The target is a Cro/C1-type HTH DNA-binding domain-containing protein from Filimonas, possibly just one domain of it: MSAGKAKADRGGRNRQKLSYLKAEFEAERITSWNQVFAFYAVSTIAVDLGIHFHTFQKKVKNNRLFTLDELIRFAENINVDHRIIISFATDQVGVKRKEL

The starting design is a 66-residue minibinder: NTLPKPAAASEEDYQQFFSLFDRYEETGNPKYLDGMESAIQYFAEEGKTEMARDFRAVLDALRAQQ

Computed backbone of the complex, before any changes:
């Protein structure tokens, strides 16, 4: 049996990188967008969210600009609970969570 | 098999273009071709003219395969 196909190997690396990103988010080790970009390129995220590259760059610098739908879709793209992604985004803005 | 990097290009710039290239090769989805076009324009606007020209040649070759 041959050692897999080139397309499967390429697809496997992308899935593996996103799997690593998922694990990092779930371990609460992601605290900046720059850490995200080590696993998932800015340009590719922008395309996957349907956001123009320049516009996505602006939202990265000011996470208040993200729509809820964009954050939920980002979470879906990496198979992470959307509440983790929303919390990450609000932490970038500096909004403090108040305990009840 | 190893592409030379222009002296003015950063690793991140290279990654931006070729991540889209890889996703197009994986999926065949034309949205990634549109993404590569946008990235080329972005790099040209930043004054990275030689890199934008090199990436343009790659995109043109991909479109010619269609």
């Amino acid at each position: 049996m041959s050692a897999g196909k080139a397309k499967a190997d390429r697809g496997g690396r992308n899935r593996q990188k996103l799997s690593y990103l998922k694990a990092e988010f779930e371990a609460e080790r992601i605290t900046s967008w720059n850490q995200v970009f080590a696993f998932y390129a800015v340009s590719t995220i922008a395309v996957d969210l349907g956001i123009h590259f320049h516009t996505f760059q602006k939202k990265v610098k000011n996470n208040r600009l993200f729509t809820l739908d964009e954050l939920i879709r980002f979470a879906e793209n990496i198979n992470v609970d959307h509440r983790i992604i929303i919390s990450f985004a609000t932490d970038q803005v500096g909004v403090k969570r108040k305990e009840l | 098999n190893t592409l030379p990097k222009p002296a003015a290009a950063s690793e991140e710039d290279y990654q931006q273009f070729f991540s889209l290239f890889d996703r197009y090769e994986e999926t065949g989805n034309p949205k990634y071709l549109d993404g590569m076009e946008s990235a080329i324009q972005y790099f040209a606007e930043e004054g990275k003219t030689e890199m934008a020209r090199d990436f343009r040649a790659v995109l043109d070759a991909l479109r010619a395969q269609q």

The site on the target comprises Gly11, Asn14, Val42, Ser43, Thr44, Val47, Asp48, Phe53, His54 and Gln57 in helices, with Arg10, Tyr40, Ala41 and His52 in loops. All structures and binding effects described here are computed predictions, not measurements. Each candidate makes one substitution in the current lead, initially the starting design, and is compared with it.

The binder's Ser38, in its second helix, has no consistent contact with the target. Is aspartate in place of Ser38 something I'd regret ordering, binding-wise? Not really; predicted binding is about the same, and the lead stands. The aspartate only grazes the target's His52, apparently too lightly to matter in this design.

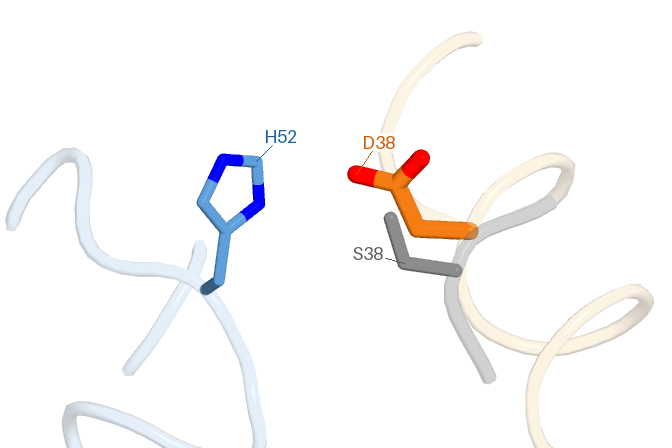
Aspartate in place of binder Ser38 with target His52, showing the old side chain in gray, the new one in orange and the target in blue. Throughout, dashed lines are the polar contacts of just the one model drawn; only those that persist from model to model count as bonds in the text.

Gly35, in the same binder helix, just brushes the target's Val47. In what direction, if any, would leucine in place of Gly35 move binding? Downward, the prediction says. The candidate has no reliably modelled position on the target. Glycine may leave room for a close approach that a bulky side chain obstructs.

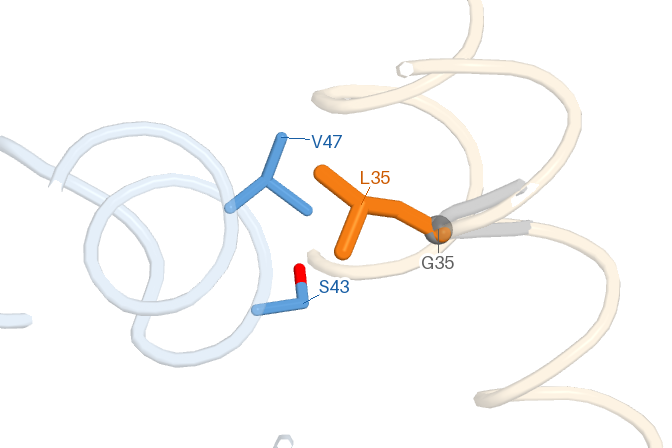
Leucine in place of binder Gly35, with target Ser43 and Val47.

Gln16, in the binder's first helix, lies against the target's Val42 and Ser43 and hydrogen-bonds to both, including their backbone. Would you rate threonine in place of Gln16 as positive, negative or null for affinity? Negative, most likely: predicted binding falls, and no dependable arrangement emerges. Threonine is short and branched and lacks an amide, so it probably cannot reproduce those bonds.

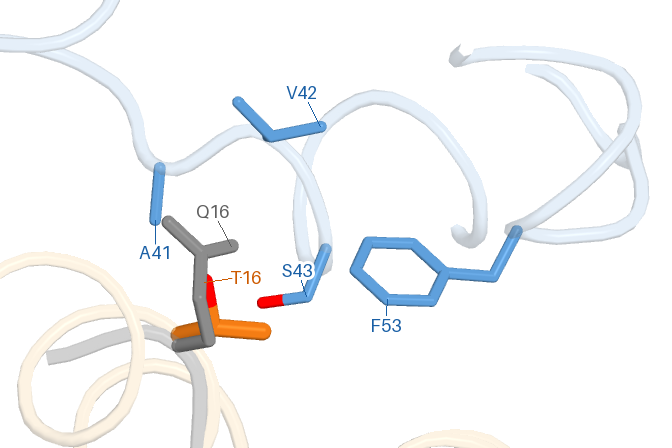
Threonine in place of binder Gln16, with target Ala41, Val42, Ser43 and Phe53.

The binder's Glu46, in the second helix, makes no regular contact with the target. Is binding preserved with glutamine in place of Glu46? No, it is predicted to be reduced, and the binder's placement becomes uncertain. The substitution removes a negative charge, but the contacts do not explain the loss.

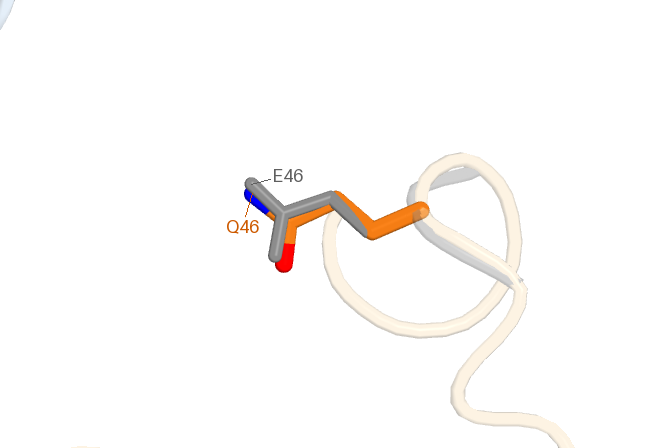
Glutamine in place of binder Glu46, with no target residue near enough to draw.

The binder's Tyr42, also in the second helix, rests against the target's Phe53. Does the candidate with valine in place of Tyr42 bind more tightly than the current lead? No; modelled binding is weaker, with no trustworthy structure for the complex. Valine is hydrophobic, but probably too short to replace the contact between aromatic rings.

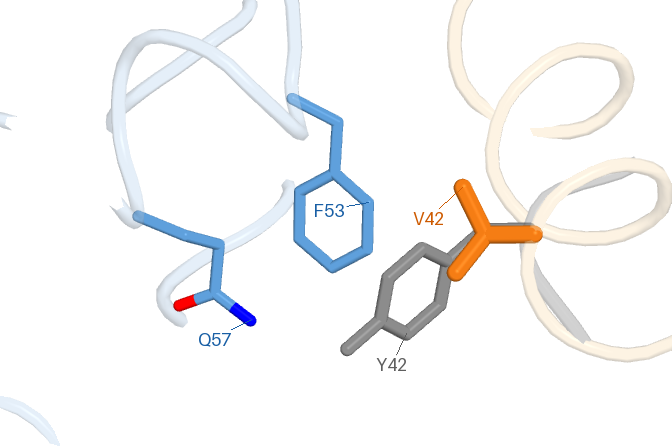
Valine in place of binder Tyr42, with target Phe53 and Gln57.

The lead still has Gln16 hydrogen-bonding to the target's Val42 and Ser43. Would I regret ordering methionine in place of Gln16? Probably; predicted binding gets worse, and the fit is left unresolved. Methionine has similar reach but is a poor hydrogen-bonding partner, which suggests that filling the space is not enough.

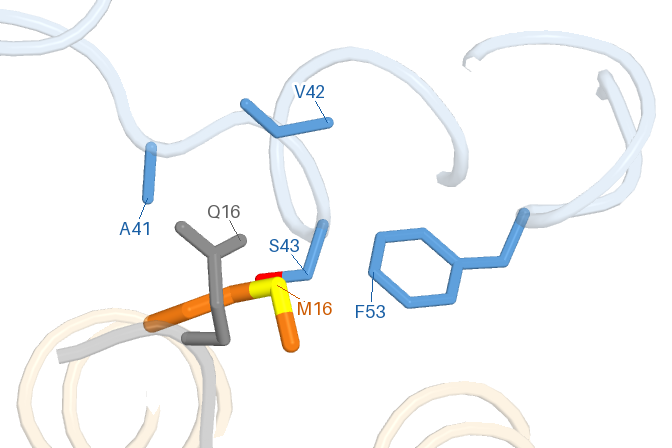
Methionine in place of binder Gln16, with target Ala41, Val42, Ser43 and Phe53.

Lys31, in the binder's second helix, lies along the target's Val47 and forms a salt bridge with its Asp48. Which way, if at all, would tyrosine in place of Lys31 move binding? Downward, by computation, with no convincing docked arrangement. Tyrosine could offer Val47 a nonpolar surface, but it lacks the positive charge that presumably suits Asp48.

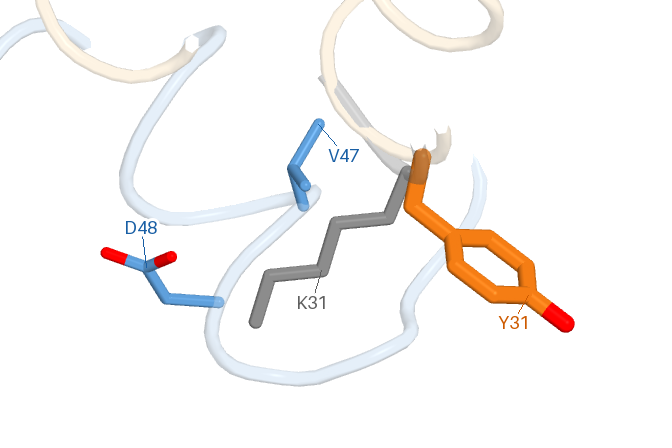
Tyrosine in place of binder Lys31, with target Val47 and Asp48.

Leu20, in the binder's first helix, nestles against the target's Ser43, Thr44 and Val47. Is tyrosine in place of Leu20 positive, negative or null for affinity? Most likely negative, since the prediction worsens and cannot place the binder with any certainty. A large, rigid ring may not fit where leucine does.

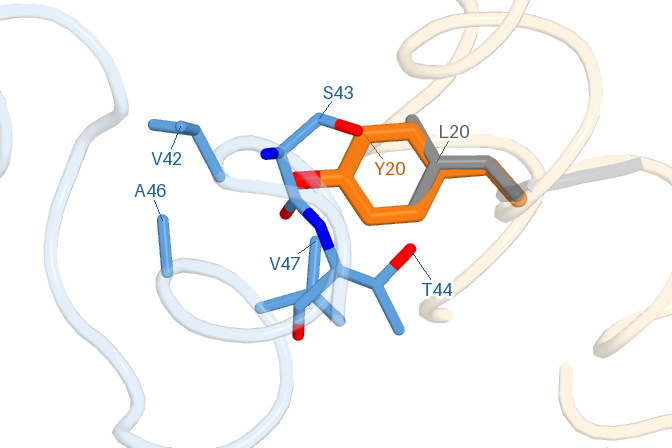
Tyrosine in place of binder Leu20, with target Ser43, Thr44 and Val47 among the residues shown.

Next door, the binder's Ser19 hydrogen-bonds to the target's Thr44. Does binding survive threonine in place of Ser19? It is predicted to be reduced, and the modelled complex is unreliable. Threonine keeps the hydroxyl, so its extra methyl group may crowd the contact or sit less comfortably in the helix.

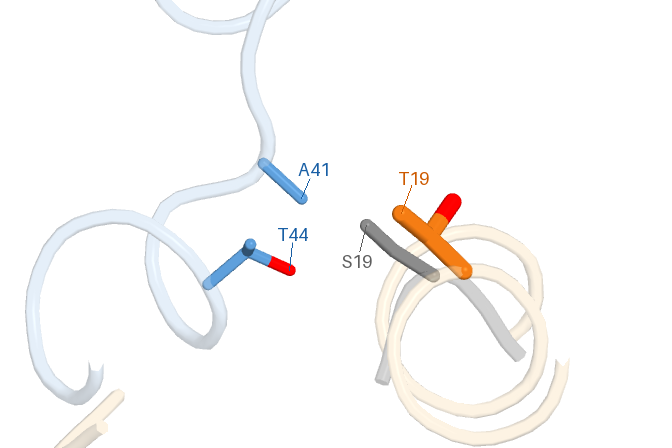
Threonine in place of binder Ser19, with target Ala41 and Thr44.

Ala39, in the binder's second helix, has no lasting contact with the target. Does leucine in place of Ala39 give tighter binding than the current lead? Yes, predicted binding is much tighter, and this candidate becomes the lead. Leu39 packs against the target's Phe53, and elsewhere the binder's Glu26 gains a salt bridge with the target's Arg15. The longer hydrophobic side chain probably covers a part of the ring that alanine cannot reach.

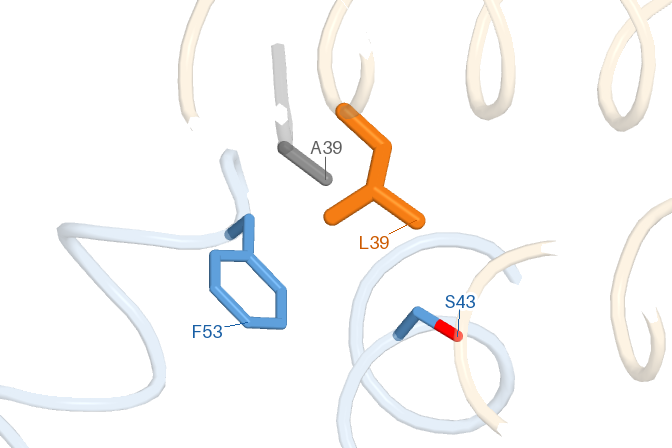
Leucine in place of binder Ala39, with target Ser43 and Phe53.

In the Leu39 lead, Gln16 hydrogen-bonds to the target's Val42 backbone and to Ser43, which it also lies against. Is asparagine in place of Gln16 an order I'd regret? No, it improves predicted binding and joins Leu39 in the lead. Asn16 gives up the Val42 bond, keeps the hydrogen bonding and packing with Ser43, and now touches the target's Phe53. The binder's Glu26 meanwhile trades its salt bridge with target Arg15 for a hydrogen bond to target Asn14. Unlike threonine and methionine, both tried before Leu39 was present, asparagine retains an amide, and its shorter length may fit more snugly.

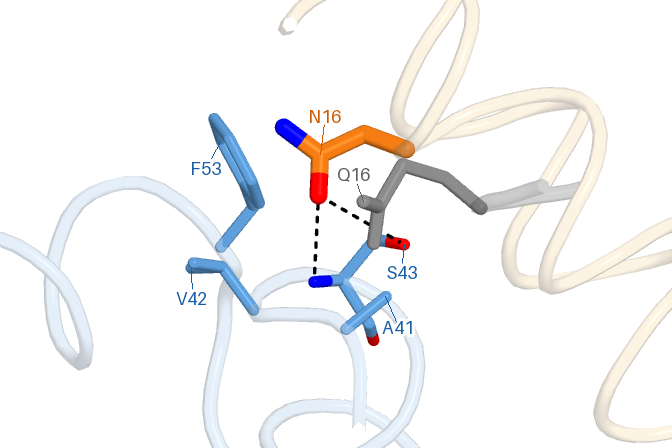
Asparagine in place of binder Gln16, with target Ala41, Val42, Ser43 and Phe53.

With Leu39 and Asn16 present, the binder's Ser38 hydrogen-bonds to the target's His52. In what direction, if any, would aspartate in place of Ser38 move binding now? Sharply downward, according to the prediction, which finds no dependable placement. The substitution is neutral in the starting design, but here it removes a hydroxyl that has a partner, and the charged replacement may fit poorly.

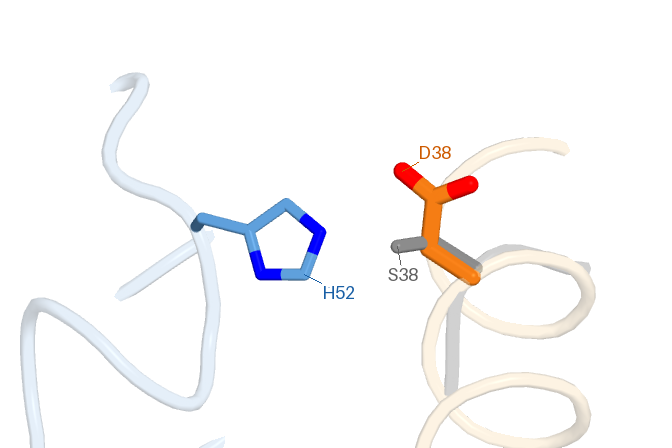
Aspartate in place of binder Ser38, with target His52.

Phe18, in the binder's first helix, does not consistently touch the target. How would you rate lysine in place of Phe18 for affinity: positive, negative or null? Negative, on the computed evidence. Lys18 makes no steady contact either, but the binder's Asn16 loses its packing against the target's Phe53. The effect seems indirect, perhaps because Phe18 helps hold its helix in position.

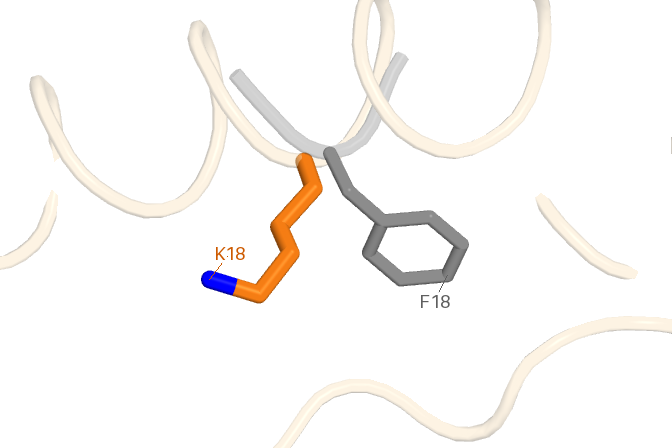
Lysine in place of binder Phe18, with no target residue within drawing range.

The binder's Asp22, in the first helix, forms a salt bridge with the target's Arg10 in the starting design but has no steady partner in the current lead. Is binding preserved with glutamate in place of Asp22? Preserved and improved, the prediction says, so Glu22 is carried forward. It only skims the target's Asn14, which hardly explains the gain. Glutamate's greater tendency to form helices may contribute.

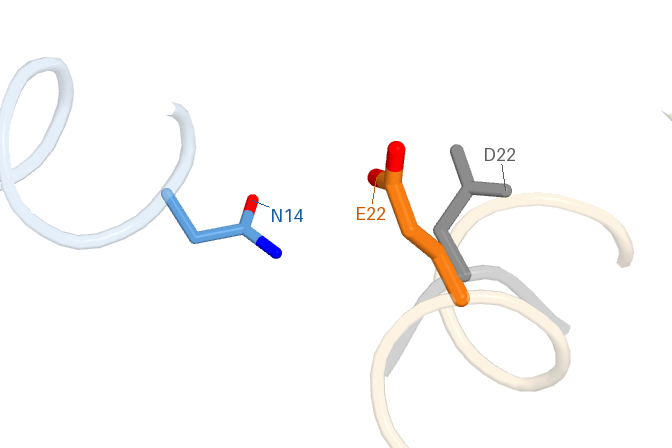
Glutamate in place of binder Asp22, with target Asn14.

In the lead that now carries Glu22, Ser38 only lightly touches the target's His52. Does aspartate in place of Ser38 make this design bind more tightly? No; predicted binding is far weaker, and the complex is poorly defined. A lost hydrogen bond therefore cannot be the whole explanation. Both designs that suffer from aspartate here carry Leu39 and Asn16, and their fit may leave less tolerance for a larger, charged group.

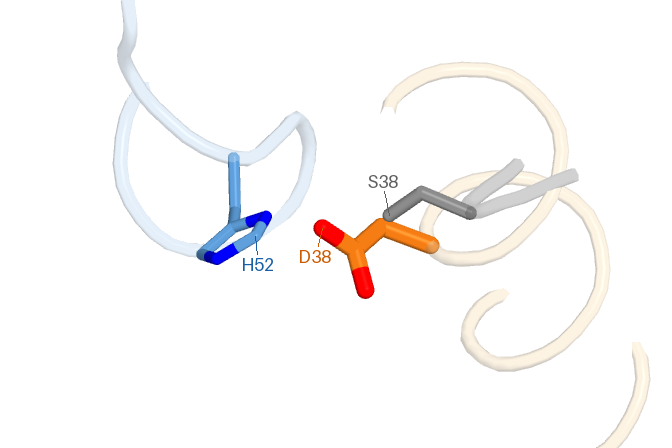
Aspartate in place of binder Ser38, drawn with target His52.

Asp54, in the binder's third helix, has no regular contact with the target. Would I regret ordering glutamate in place of Asp54? Not really; modelled binding is essentially unchanged, and the lead keeps its aspartate. Glu54 also stays clear of the target and has the same charge, so there is probably little for the interface to notice.

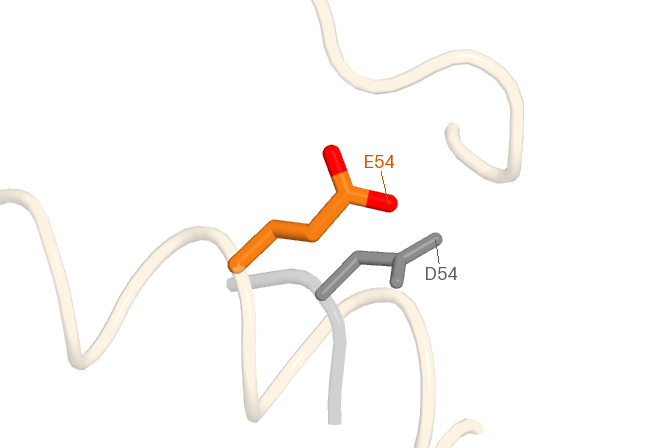
Glutamate in place of binder Asp54, with no target residue close enough to show.

The binder's Lys31 still rests on the target's Val47 and pairs with its Asp48. Which way, if any, would isoleucine in place of Lys31 move binding? Steeply downward in the prediction, with no credible placement on the target. Like tyrosine, isoleucine offers nonpolar surface but no charge, again suggesting that the salt bridge matters.

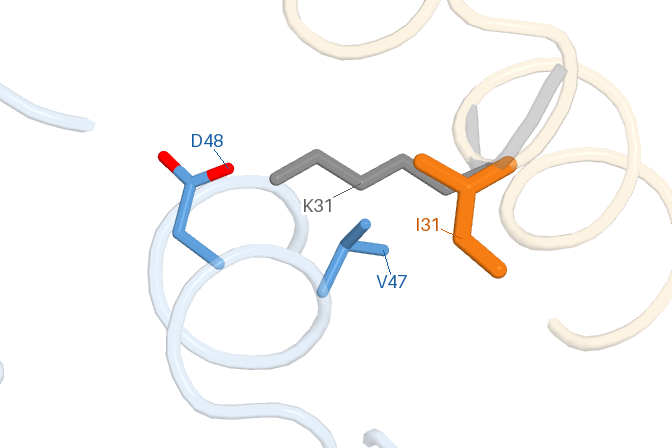
Isoleucine in place of binder Lys31, with target Val47 and Asp48.

The best design overall carries Asn16, Glu22 and Leu39. It is predicted to bind far better than the starting design, and its interface is modelled with confidence. Its sequence is: NTLPKPAAASEEDYQNFFSLFERYEETGNPKYLDGMESLIQYFAEEGKTEMARDFRAVLDALRAQQ

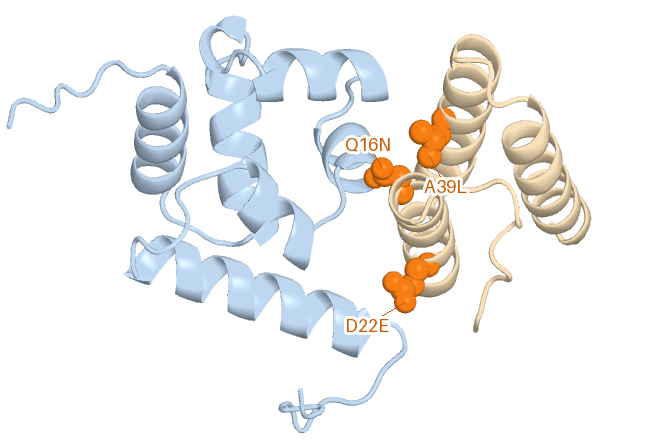
The whole final complex, with the target in pale blue, the binder in pale orange and the side chains that differ from the start as orange spheres.

For this target, the predictions favor hydrophobic cover for Phe53, supplied by the binder's Leu39 and aromatic Tyr42, the latter also packing against target His54 and hydrogen-bonding to target Gln57. They favor an amide at binder position 16, preferably asparagine, to bond with target Ser43, a small hydroxyl at 19 for target Thr44, and leucine at 20 against target Ser43, Thr44 and Val47.

The target's Asp48 appears to want positive and polar partners: the binder's Lys31 and Arg23 form salt bridges with it, and Tyr32 adds a hydrogen bond. The binder's Glu26 reaches target Gly11 and Asn14. Of these, Arg23, Glu26 and Tyr32 are never varied, so their importance is inferred from contacts alone. Glutamate is preferred to aspartate at binder position 22.

The predictions argue against extra bulk at binder positions 19, 20 and 35, a short side chain at 42, losing the amide at 16 or the charge at 31, and aspartate at 38 once Leu39 and Asn16 are present. They also favor keeping the binder's Phe18 and Glu46, although neither steadily touches the target.